The target is ADP-ribose pyrophosphatase from Methanocella.

Target sequence: MVERFIVACYGIVLKDHCLLMVRQGKGHWAGKWILPGGKLESGETLEACVEREIFEETCCRAKAVRQLATISSYSPESLFEKQVVLVFYLCEYLEGEPVRGDGVRAAAWIGEDQFTRLAINETVPQQVFNAVSSACLDTSRFPAVFFNFAGPRGEPLQVK

Starting binder sequence: SNRFIIFAILKNLVRDELKARGEFTPEVRRRYLEAYDRAVREAETKEEHAEILLREAPVPPEFREEFRRRVRAL

Structure prediction before any mutation:
């Protein structure tokens, strides 16, 4: 039987030192806080996918600026026979205030300390935590204001 | 202050091992949260921040020097 592959795109959107997040309603991460995003549909680019999903889930508009990471992930027990490719984009906030949309239980701006508390309690999946941490370390592409969510300076850093 | 990044380094070093030992319990997570909050209130440098986390959270001894090394490299 041919194994199925899913491409899902997620957006890291910052405004005023807060991260745009959604609480997933159903699916693999039901009840968890994740980045807005979802499955690539036929006929759209990766950038269009993430921009569409951000609007559908949060009513916010954002523009994909740079692909930050692509991760191959084999989902736990609930996704047997499926391989998921997760694509993370750094996005520029354009407009709108978070209002929960289709398929999500909540949409909100999440500050640094609240994000940390959610992550400690495993309410943010590790893959999402890793993507956000990596974005905060990648200072070469963004102004100091954007970087201030997680770090003291806008310079790129190497862990080690 | 690199408070989020310093915590992220620590979590990524220890999480899988603590879970494998059955030690990433609600009580241990609460201690990590309390350590984070204390470091945010009290630390003035990245080194102080790391030492507060190591003092206040149940960090396995084998990760302590690697954590310090990574924080110094920030």
């Amino acid at each position: 039987m041919v194994e199925r592959f899913i491409v899902a795109c997620y957006g890291i959107v910052l405004k005023d030192h807060c991260l745009l997040m959604v609480r997933q309603g159903k699916g693999h991460w039901a009840g968890k806080w994740i980045l807005p995003g979802g499955k690539l549909e036929s006929g759209e680019t990766l950038e269009a996918c993430v921009e569409r999903e951000i609007f559908e889930e949060t009513c916010c508009r954002a523009k994909a600026v740079r692909q930050l990471a692509t991760i191959s992930s084999y989902s736990p027990e609930s996704l047997f026979e499926k391989q998921v490719v997760l694509v993370f984009y750094l996005c520029e906030y354009l407009e709108g205030e978070p209002v929960r949309g289709d398929g999500v239980r909540a949409a909100a701006w999440i500050g640094e300390d609240q994000f940390t508390r959610l992550a400690i309690n495993e309410t943010v999946p590790q893959q999402v935590f890793n993507a956000v941490s990596s974005a905060c370390l990648d200072t070469s592409r963004f102004p100091a204001v954007f970087f201030n969510f997680a770090g003291p300076r806008g310079e790129p850093l190497q862990v080690k | 202050s690199n408070r989020f990044i310093i915590f992220a380094i620590l979590k990524n070093l220890v999480r899988d091992e603590l879970k494998a030992r059955g030690e990433f319990t609600p009580e241990v997570r609460r201690r990590y949260l309390e350590a984070y909050d204390r470091a945010v209130r009290e630390a003035e440098t990245k080194e102080e921040h790391a030492e507060i986390l190591l003092r206040e959270a149940p960090v396995p001894p084998e990760f302590r020097e690697e954590f310090r090394r990574r924080v110094r490299a920030l």

All structures here are modeled, so every effect on binding is a prediction rather than a measurement.

## Mutant 1

Together, F7→Q, K11→D and L33→F are predicted to impair binding severely, with no reliable bound pose. In the starting design, our incumbent, F7 on helix 1 packs against target T116 and I120, and L33 on helix 2 against target R117 and I120. Binder K11 touches target A119 and F129, hydrogen-bonds to Q126 and forms a salt bridge with E122. Aspartate would face that glutamate with a like charge, and glutamine makes a nonpolar contact polar. Either could contribute.

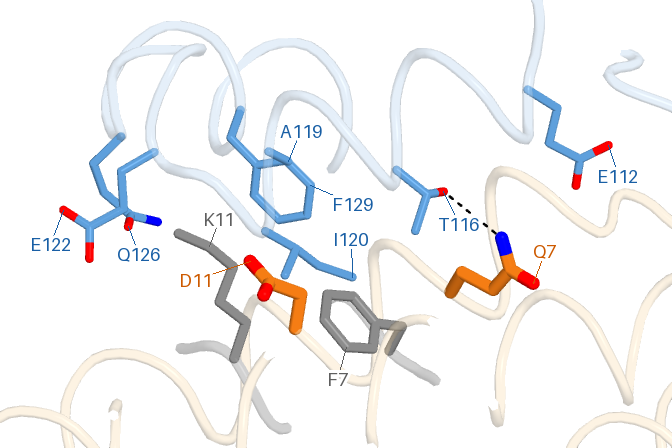
K11→D and F7→Q near target T116, I120, E122 and Q126, with old side chains gray, new ones orange and target residues blue. Throughout, dashed lines are the polar contacts of just the one model drawn; the text goes by what most predictions agree on, which may be fewer bonds.

## Mutant 2

A8→I is predicted to leave binding essentially unchanged. This helix 1 alanine rests against target F129, whereas the larger isoleucine meets S133. Meanwhile binder F4 loses contact with F129 and S133, and K11 loses its salt bridge. The extra bulk seems to rearrange contacts without net benefit, and the incumbent stays.

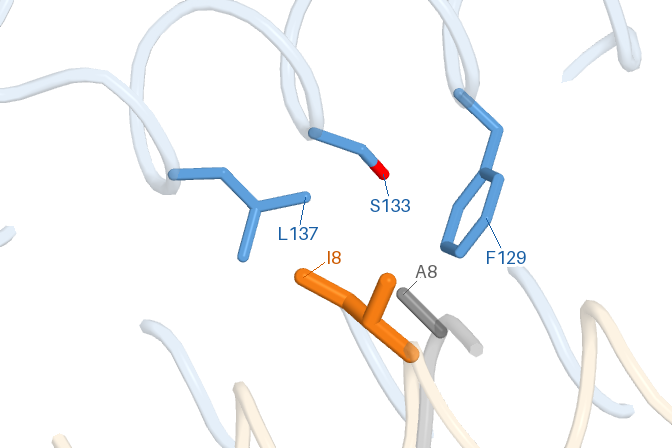
A8→I beside target F129, S133 and L137.

## Mutant 3

A large predicted loss of binding follows F4→P, Y36→S and R69→T. No dependable complex emerges. Binder F4 normally nestles among target E112, F115, F129 and S133, a space proline would fill poorly. On helix 2, Y36 packs on target T116 and hydrogen-bonds to D113, probably beyond serine's reach. R69 on helix 4 has no lasting target contact, so suspicion falls on the other two mutations.

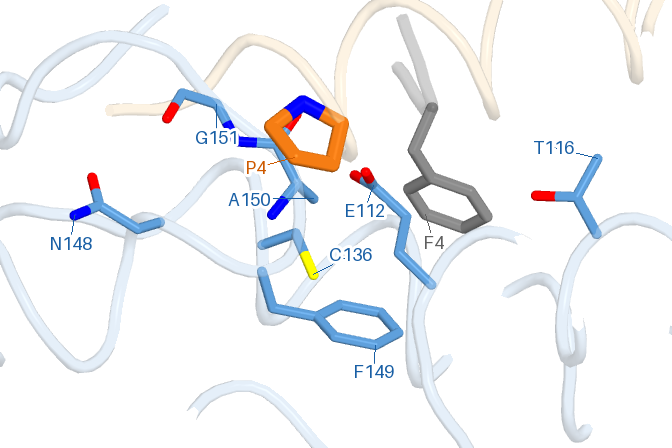
F4→P laid onto the incumbent's pose, near target E112, T116, C136 and F149.

## Mutant 4

With S1→Q and N2→G, predicted binding stays about level. Neither original residue, in the binder's N-terminal loop, holds a steady contact. Q1 only grazes target N148 and A150, and G2 grazes E112. Binder F4 adds packing on target V132 and a hydrogen bond from its own backbone to E112, but this does not displace the incumbent.

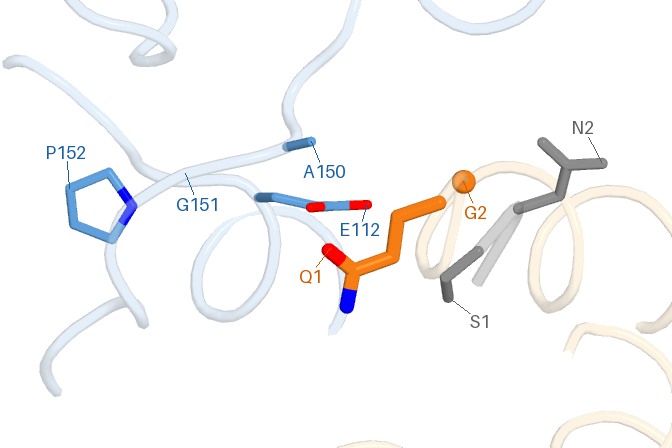
S1→Q and N2→G near target E112, A150, G151 and P152.

## Mutant 5

The combination A8→W, L33→E and D37→Q is predicted to impair binding. Its placement on the target is uncertain, so we reason from the old contacts. Tryptophan may crowd target F129 where alanine fits, and glutamate puts a charge beside nonpolar I120. Glutamine removes the charge that lets D37, on helix 2, pair with target R117. These effects cannot be separated here.

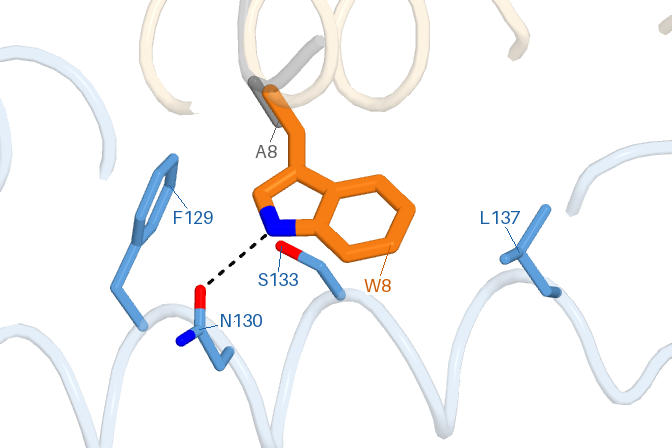
A8→W near target F129, N130, S133 and L137.

## Mutant 6

F7→L makes no appreciable difference to predicted binding. Leucine covers target T116 and I120 just as phenylalanine does, suggesting that this patch needs a nonpolar partner but not necessarily a ring. Elsewhere, the backbone of binder F4 bonds to target E112, and K11 slips off A119. The incumbent keeps F7.

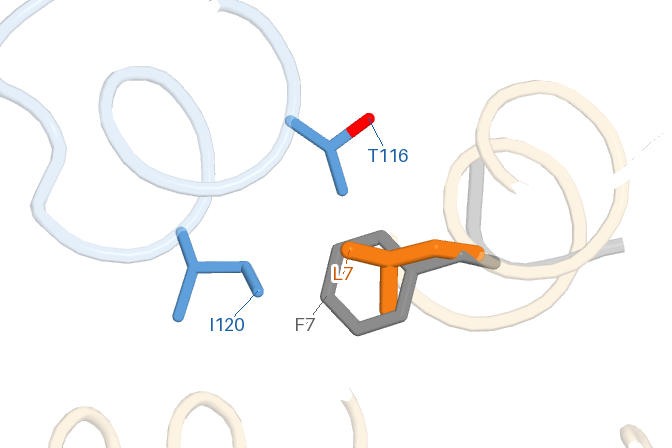
F7→L against target T116 and I120.

## Mutant 7

Binding is predicted to hold steady with R3→F and R29→H. On helix 1, R3 forms salt bridges with target E112 and D113, while phenylalanine merely brushes E112. On helix 2, histidine preserves R29's packing against target I120 and N121. Binder F4 and K11 shift contacts as in mutant 6. The R3 salt bridges thus look dispensable in this setting, though neither mutation is kept.

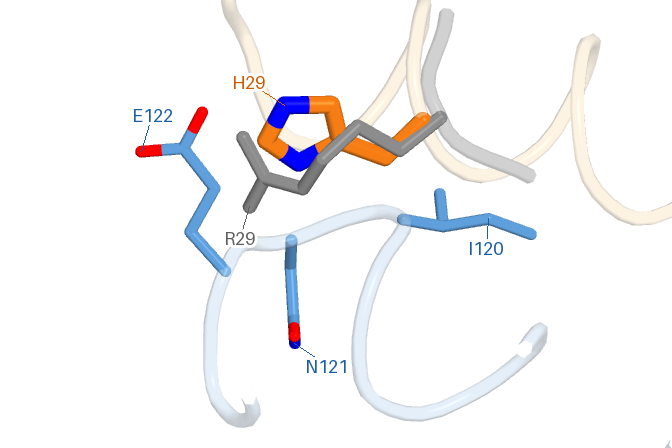
R29→H beside target I120, N121 and E122.

## Mutant 8

On its own, F7→R is predicted to impair binding drastically, leaving no trustworthy pose. Compare mutant 6, where leucine substitutes comfortably against target T116 and I120. Arginine brings a charged group that is costly to shield from water. The likely lesson is that this part of the target needs hydrophobic cover.

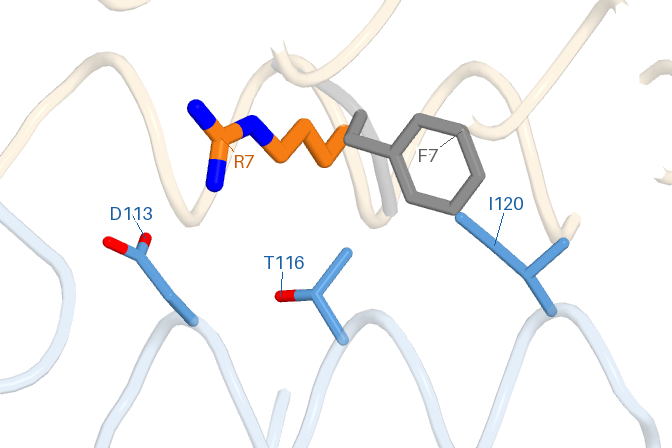
F7→R laid onto the incumbent's pose, near target D113, T116 and I120.

## Mutant 9

Combining N2→H, F4→N and H49→Y is predicted to impair binding heavily. The binder finds no convincing position. Neither N2 nor H49, on helix 3, steadily touches the target in the incumbent. F4→N is therefore the leading suspect, since it offers a small polar amide to the nonpolar rings of target F115 and F129.

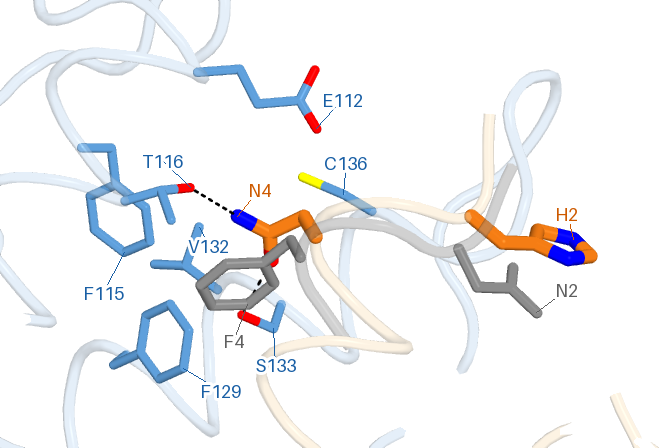
F4→N and N2→H near target E112, F115, F129 and S133.

## Mutant 10

S1→M, F4→V and A8→F bring a steep drop in predicted binding, without a credible pose. Valine is hydrophobic, but it is short and branches close to the backbone, so it may not reach target F115 and F129 as F4 does. Phenylalanine at binder position 8 could also crowd F129. S1 has no stable contact to lose.

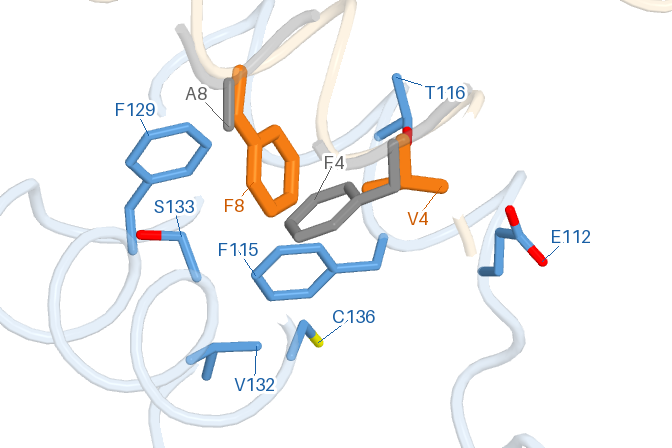
F4→V and A8→F near target F115, F129, V132 and S133.

## Mutant 11

The pair F4→N and F24→Y is predicted to impair binding, and the complex is poorly defined. Binder F24 lies in the loop after helix 1 and leans on target E122; tyrosine only adds a hydroxyl to its ring. Seeing asparagine at position 4 in another weakened mutant strengthens the case against it, although the contacts do not explain why this loss is milder than mutant 9's.

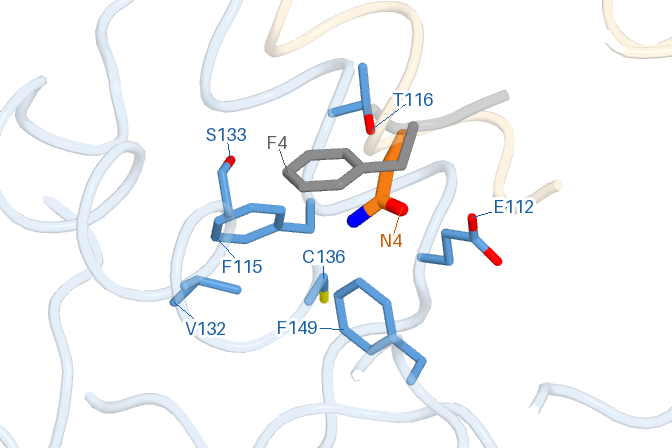
F4→N among target E112, F115, V132 and F149.

## Mutant 12

Predicted binding falls sharply with F4→G and L33→K, and no pose can be trusted. Glycine removes the side chain that meets target F115 and F129, and it tends to destabilize helices. Lysine puts a positive charge where L33 touches target R117 and I120. Both an empty pocket and charge repulsion are plausible causes.

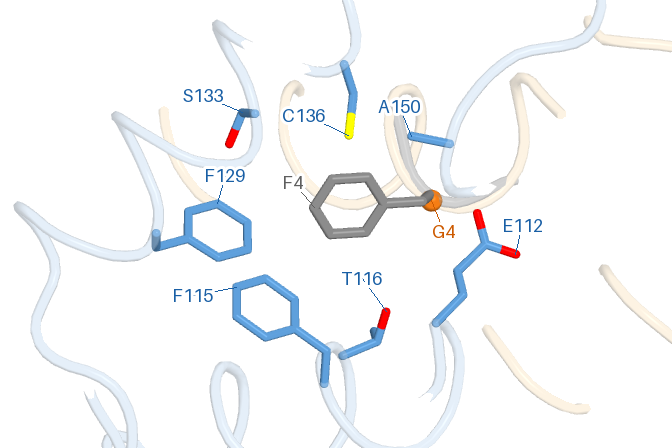
F4→G laid onto the incumbent's pose, near target E112, F115, F129 and S133.

## Mutant 13

R15→P with R70→P is predicted to impair binding greatly. The model cannot place this mutant with confidence. Binder R15 normally forms a salt bridge with target E122 and both packs against and hydrogen-bonds to Q126, while R70 has no regular target contact. Proline lacks the backbone NH that a helix relies on, so damage to helices 1 and 4 may compound the loss of R15's interactions.

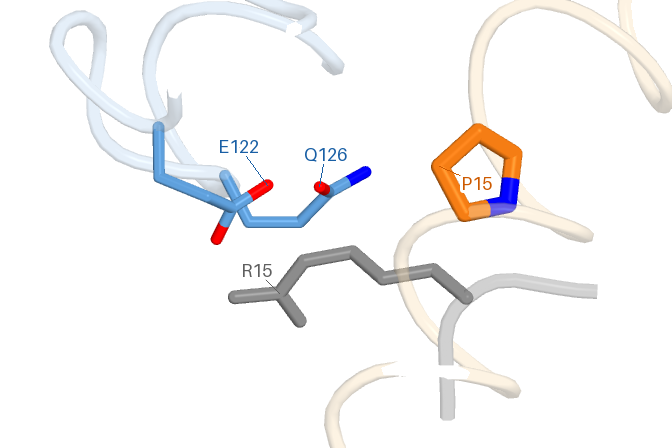
R15→P laid onto the incumbent's pose, beside target E122 and Q126.

## Mutant 14

K11→R is predicted to improve binding. Arginine retains lysine's salt bridge to target E122, hydrogen bond to Q126 and packing on A119 and F129, and it adds a hydrogen bond to the backbone of A119. Its broad guanidinium group can donate in several directions, which probably suits this cluster of acceptors.

Nearby, binder F7 gains contact with target F129, the backbones of R3 and F4 bond to E112, and N12 lets go of Q126. This mutant becomes the incumbent, carrying R11 forward.

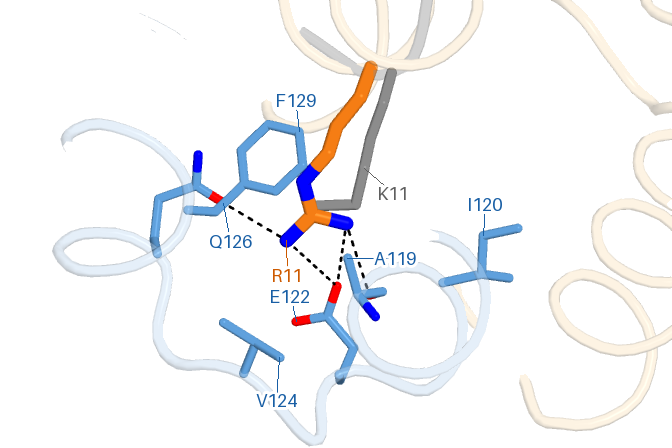
K11→R among target A119, E122, Q126 and F129.

## Mutant 15

Adding S1→P, F4→L and E56→Y is predicted to impair binding severely, with no well-supported pose. In the new incumbent, S1 hydrogen-bonds to target E112, and F4's packing extends to V132 and C136. Proline lacks serine's hydroxyl, and leucine is smaller than phenylalanine. E56 on helix 3 makes no steady target contact, though changing it could affect the binder's fold. The contacts do not single out a cause.

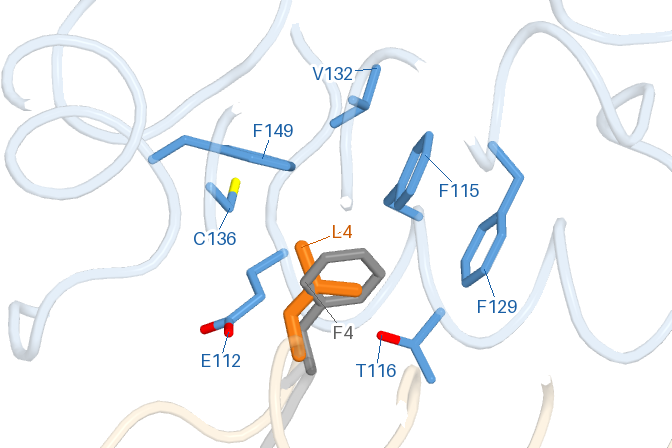
F4→L among target F115, F129, V132 and C136.

## Mutant 16

R3→V, I5→L and R70→H together are predicted to impair binding. Valine only skims target E112, giving up R3's backbone hydrogen bond and its salt bridges to E112 and D113. On helix 1, leucine keeps I5's contact with target L137 but misses C136. Binder Y36 also stops packing on D113, and position 70 still has no steady contact. Since mutant 7 tolerates losing R3, the broken salt bridges may not be the whole explanation.

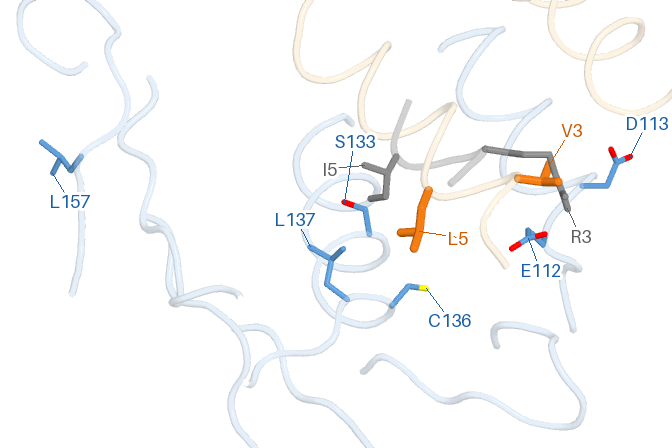
I5→L and R3→V near target E112, D113, C136 and L137.

## Mutant 17

The set F4→L, I5→A and L33→A is predicted to improve binding. Leucine keeps the contacts with target E112, F115 and F129, while trading V132, S133 and C136 for F149 and A150. Binder A5 hardly reaches target L137, A33 keeps I120 but releases R117, and R3 loses its backbone bond to E112.

Smaller side chains may let the binder settle differently, but no one mutation can take the credit. F4→L also appears in mutant 15, so its effect must be read alongside its companions. All three mutations join R11 in the new incumbent.

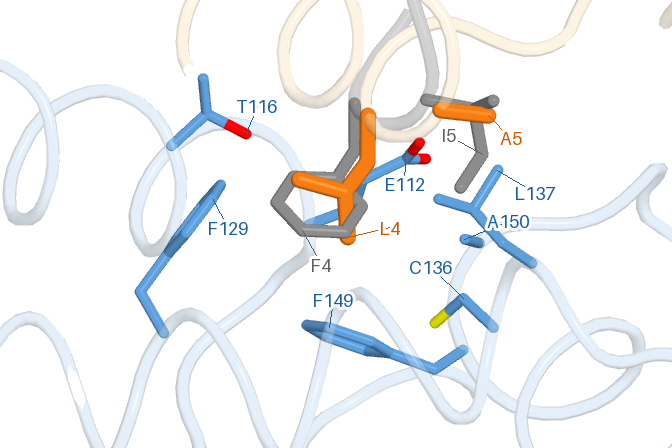
F4→L and I5→A near target E112, F129, L137, F149 and A150.

## Mutant 18

D37→Y alone is predicted to impair binding dramatically, and no reliable complex forms. The aspartate's salt bridge ties binder helix 2 to target R117. Tyrosine removes the charge and adds a bulky ring, either of which could matter. Together with mutant 5, which has neutral glutamine here, this suggests that the charge pairing is important.

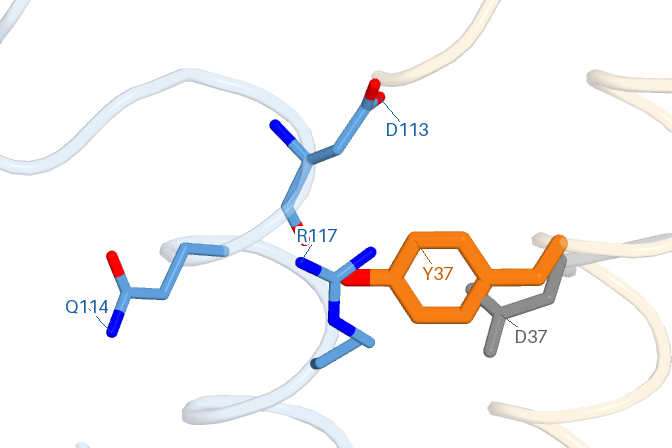
D37→Y laid onto the incumbent's pose, near target D113, Q114 and R117.

## Mutant 19

With S1→P and V28→T, binding is predicted to improve. Position 1 exchanges a glancing contact with target A150 for one with E112, and position 28 on helix 2 has no steady contact before or after. Binder R3, however, regains its backbone bond to E112, hydrogen-bonds to the backbone of target G151 and packs on R153. L4 loses target A150, and R29 loses N121.

Proline may steady the start of helix 1, but the effect appears indirect and neither mutation is isolated. S1→P also occurs in mutant 15, so it is no guarantee of a gain. Both mutations are kept.

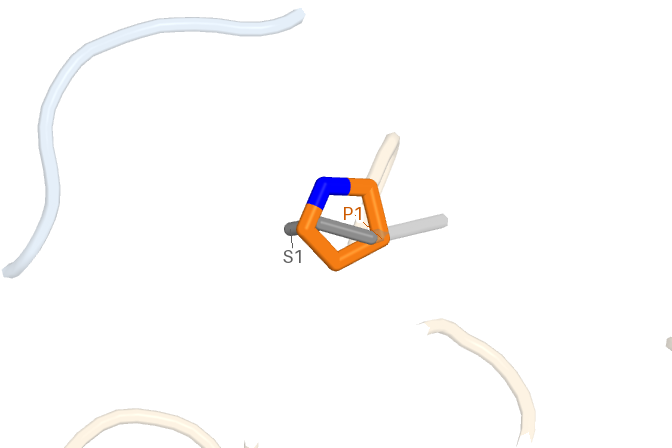
S1→P, with no target residue close enough to be drawn.

## The resulting design

Mutant 19 is the best design overall. It carries S1→P, F4→L, I5→A, K11→R, V28→T and L33→A, has a confidently modeled interface, and is predicted to bind far better than the starting design.

Final binder sequence: PNRLAIFAILRNLVRDELKARGEFTPETRRRYAEAYDRAVREAETKEEHAEILLREAPVPPEFREEFRRRVRAL

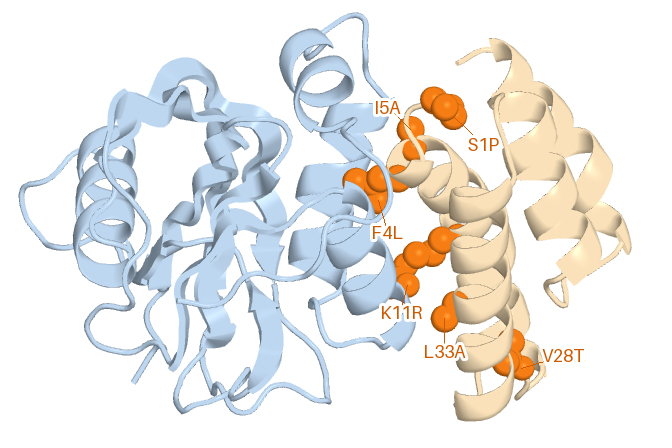
The whole final complex, with the target pale blue, the binder pale orange and side chains that differ from the start as orange spheres.

## What this target wants

The predictions favor a hydrophobic face on binder helix 1. Position 4 suits a sizable nonpolar side chain against target F115 and F129: phenylalanine, or leucine in the company of A5 and A33. Position 7 suits phenylalanine or leucine over target T116 and I120. Alanine suffices at position 8, and isoleucine adds nothing.

Around this patch, the models favor complementary charges. Arginine at binder position 11 is the clearest isolated gain, engaging target E122, Q126 and the A119 backbone, with R15 alongside it. On helix 2, D37 pairs with target R117, Y36 bonds to D113, and a small nonpolar residue at position 33 is enough to meet I120. In the final model, binder R3, V40, R41 and A43 also reach target R153, although the value of those contacts is untested.

The strongest predicted warnings are against arginine at binder position 7 and tyrosine in place of D37. Evidence from combined mutations also discourages small or polar residues at position 4, aromatics at 8, an acid at 11, charges at 33 and prolines within helices.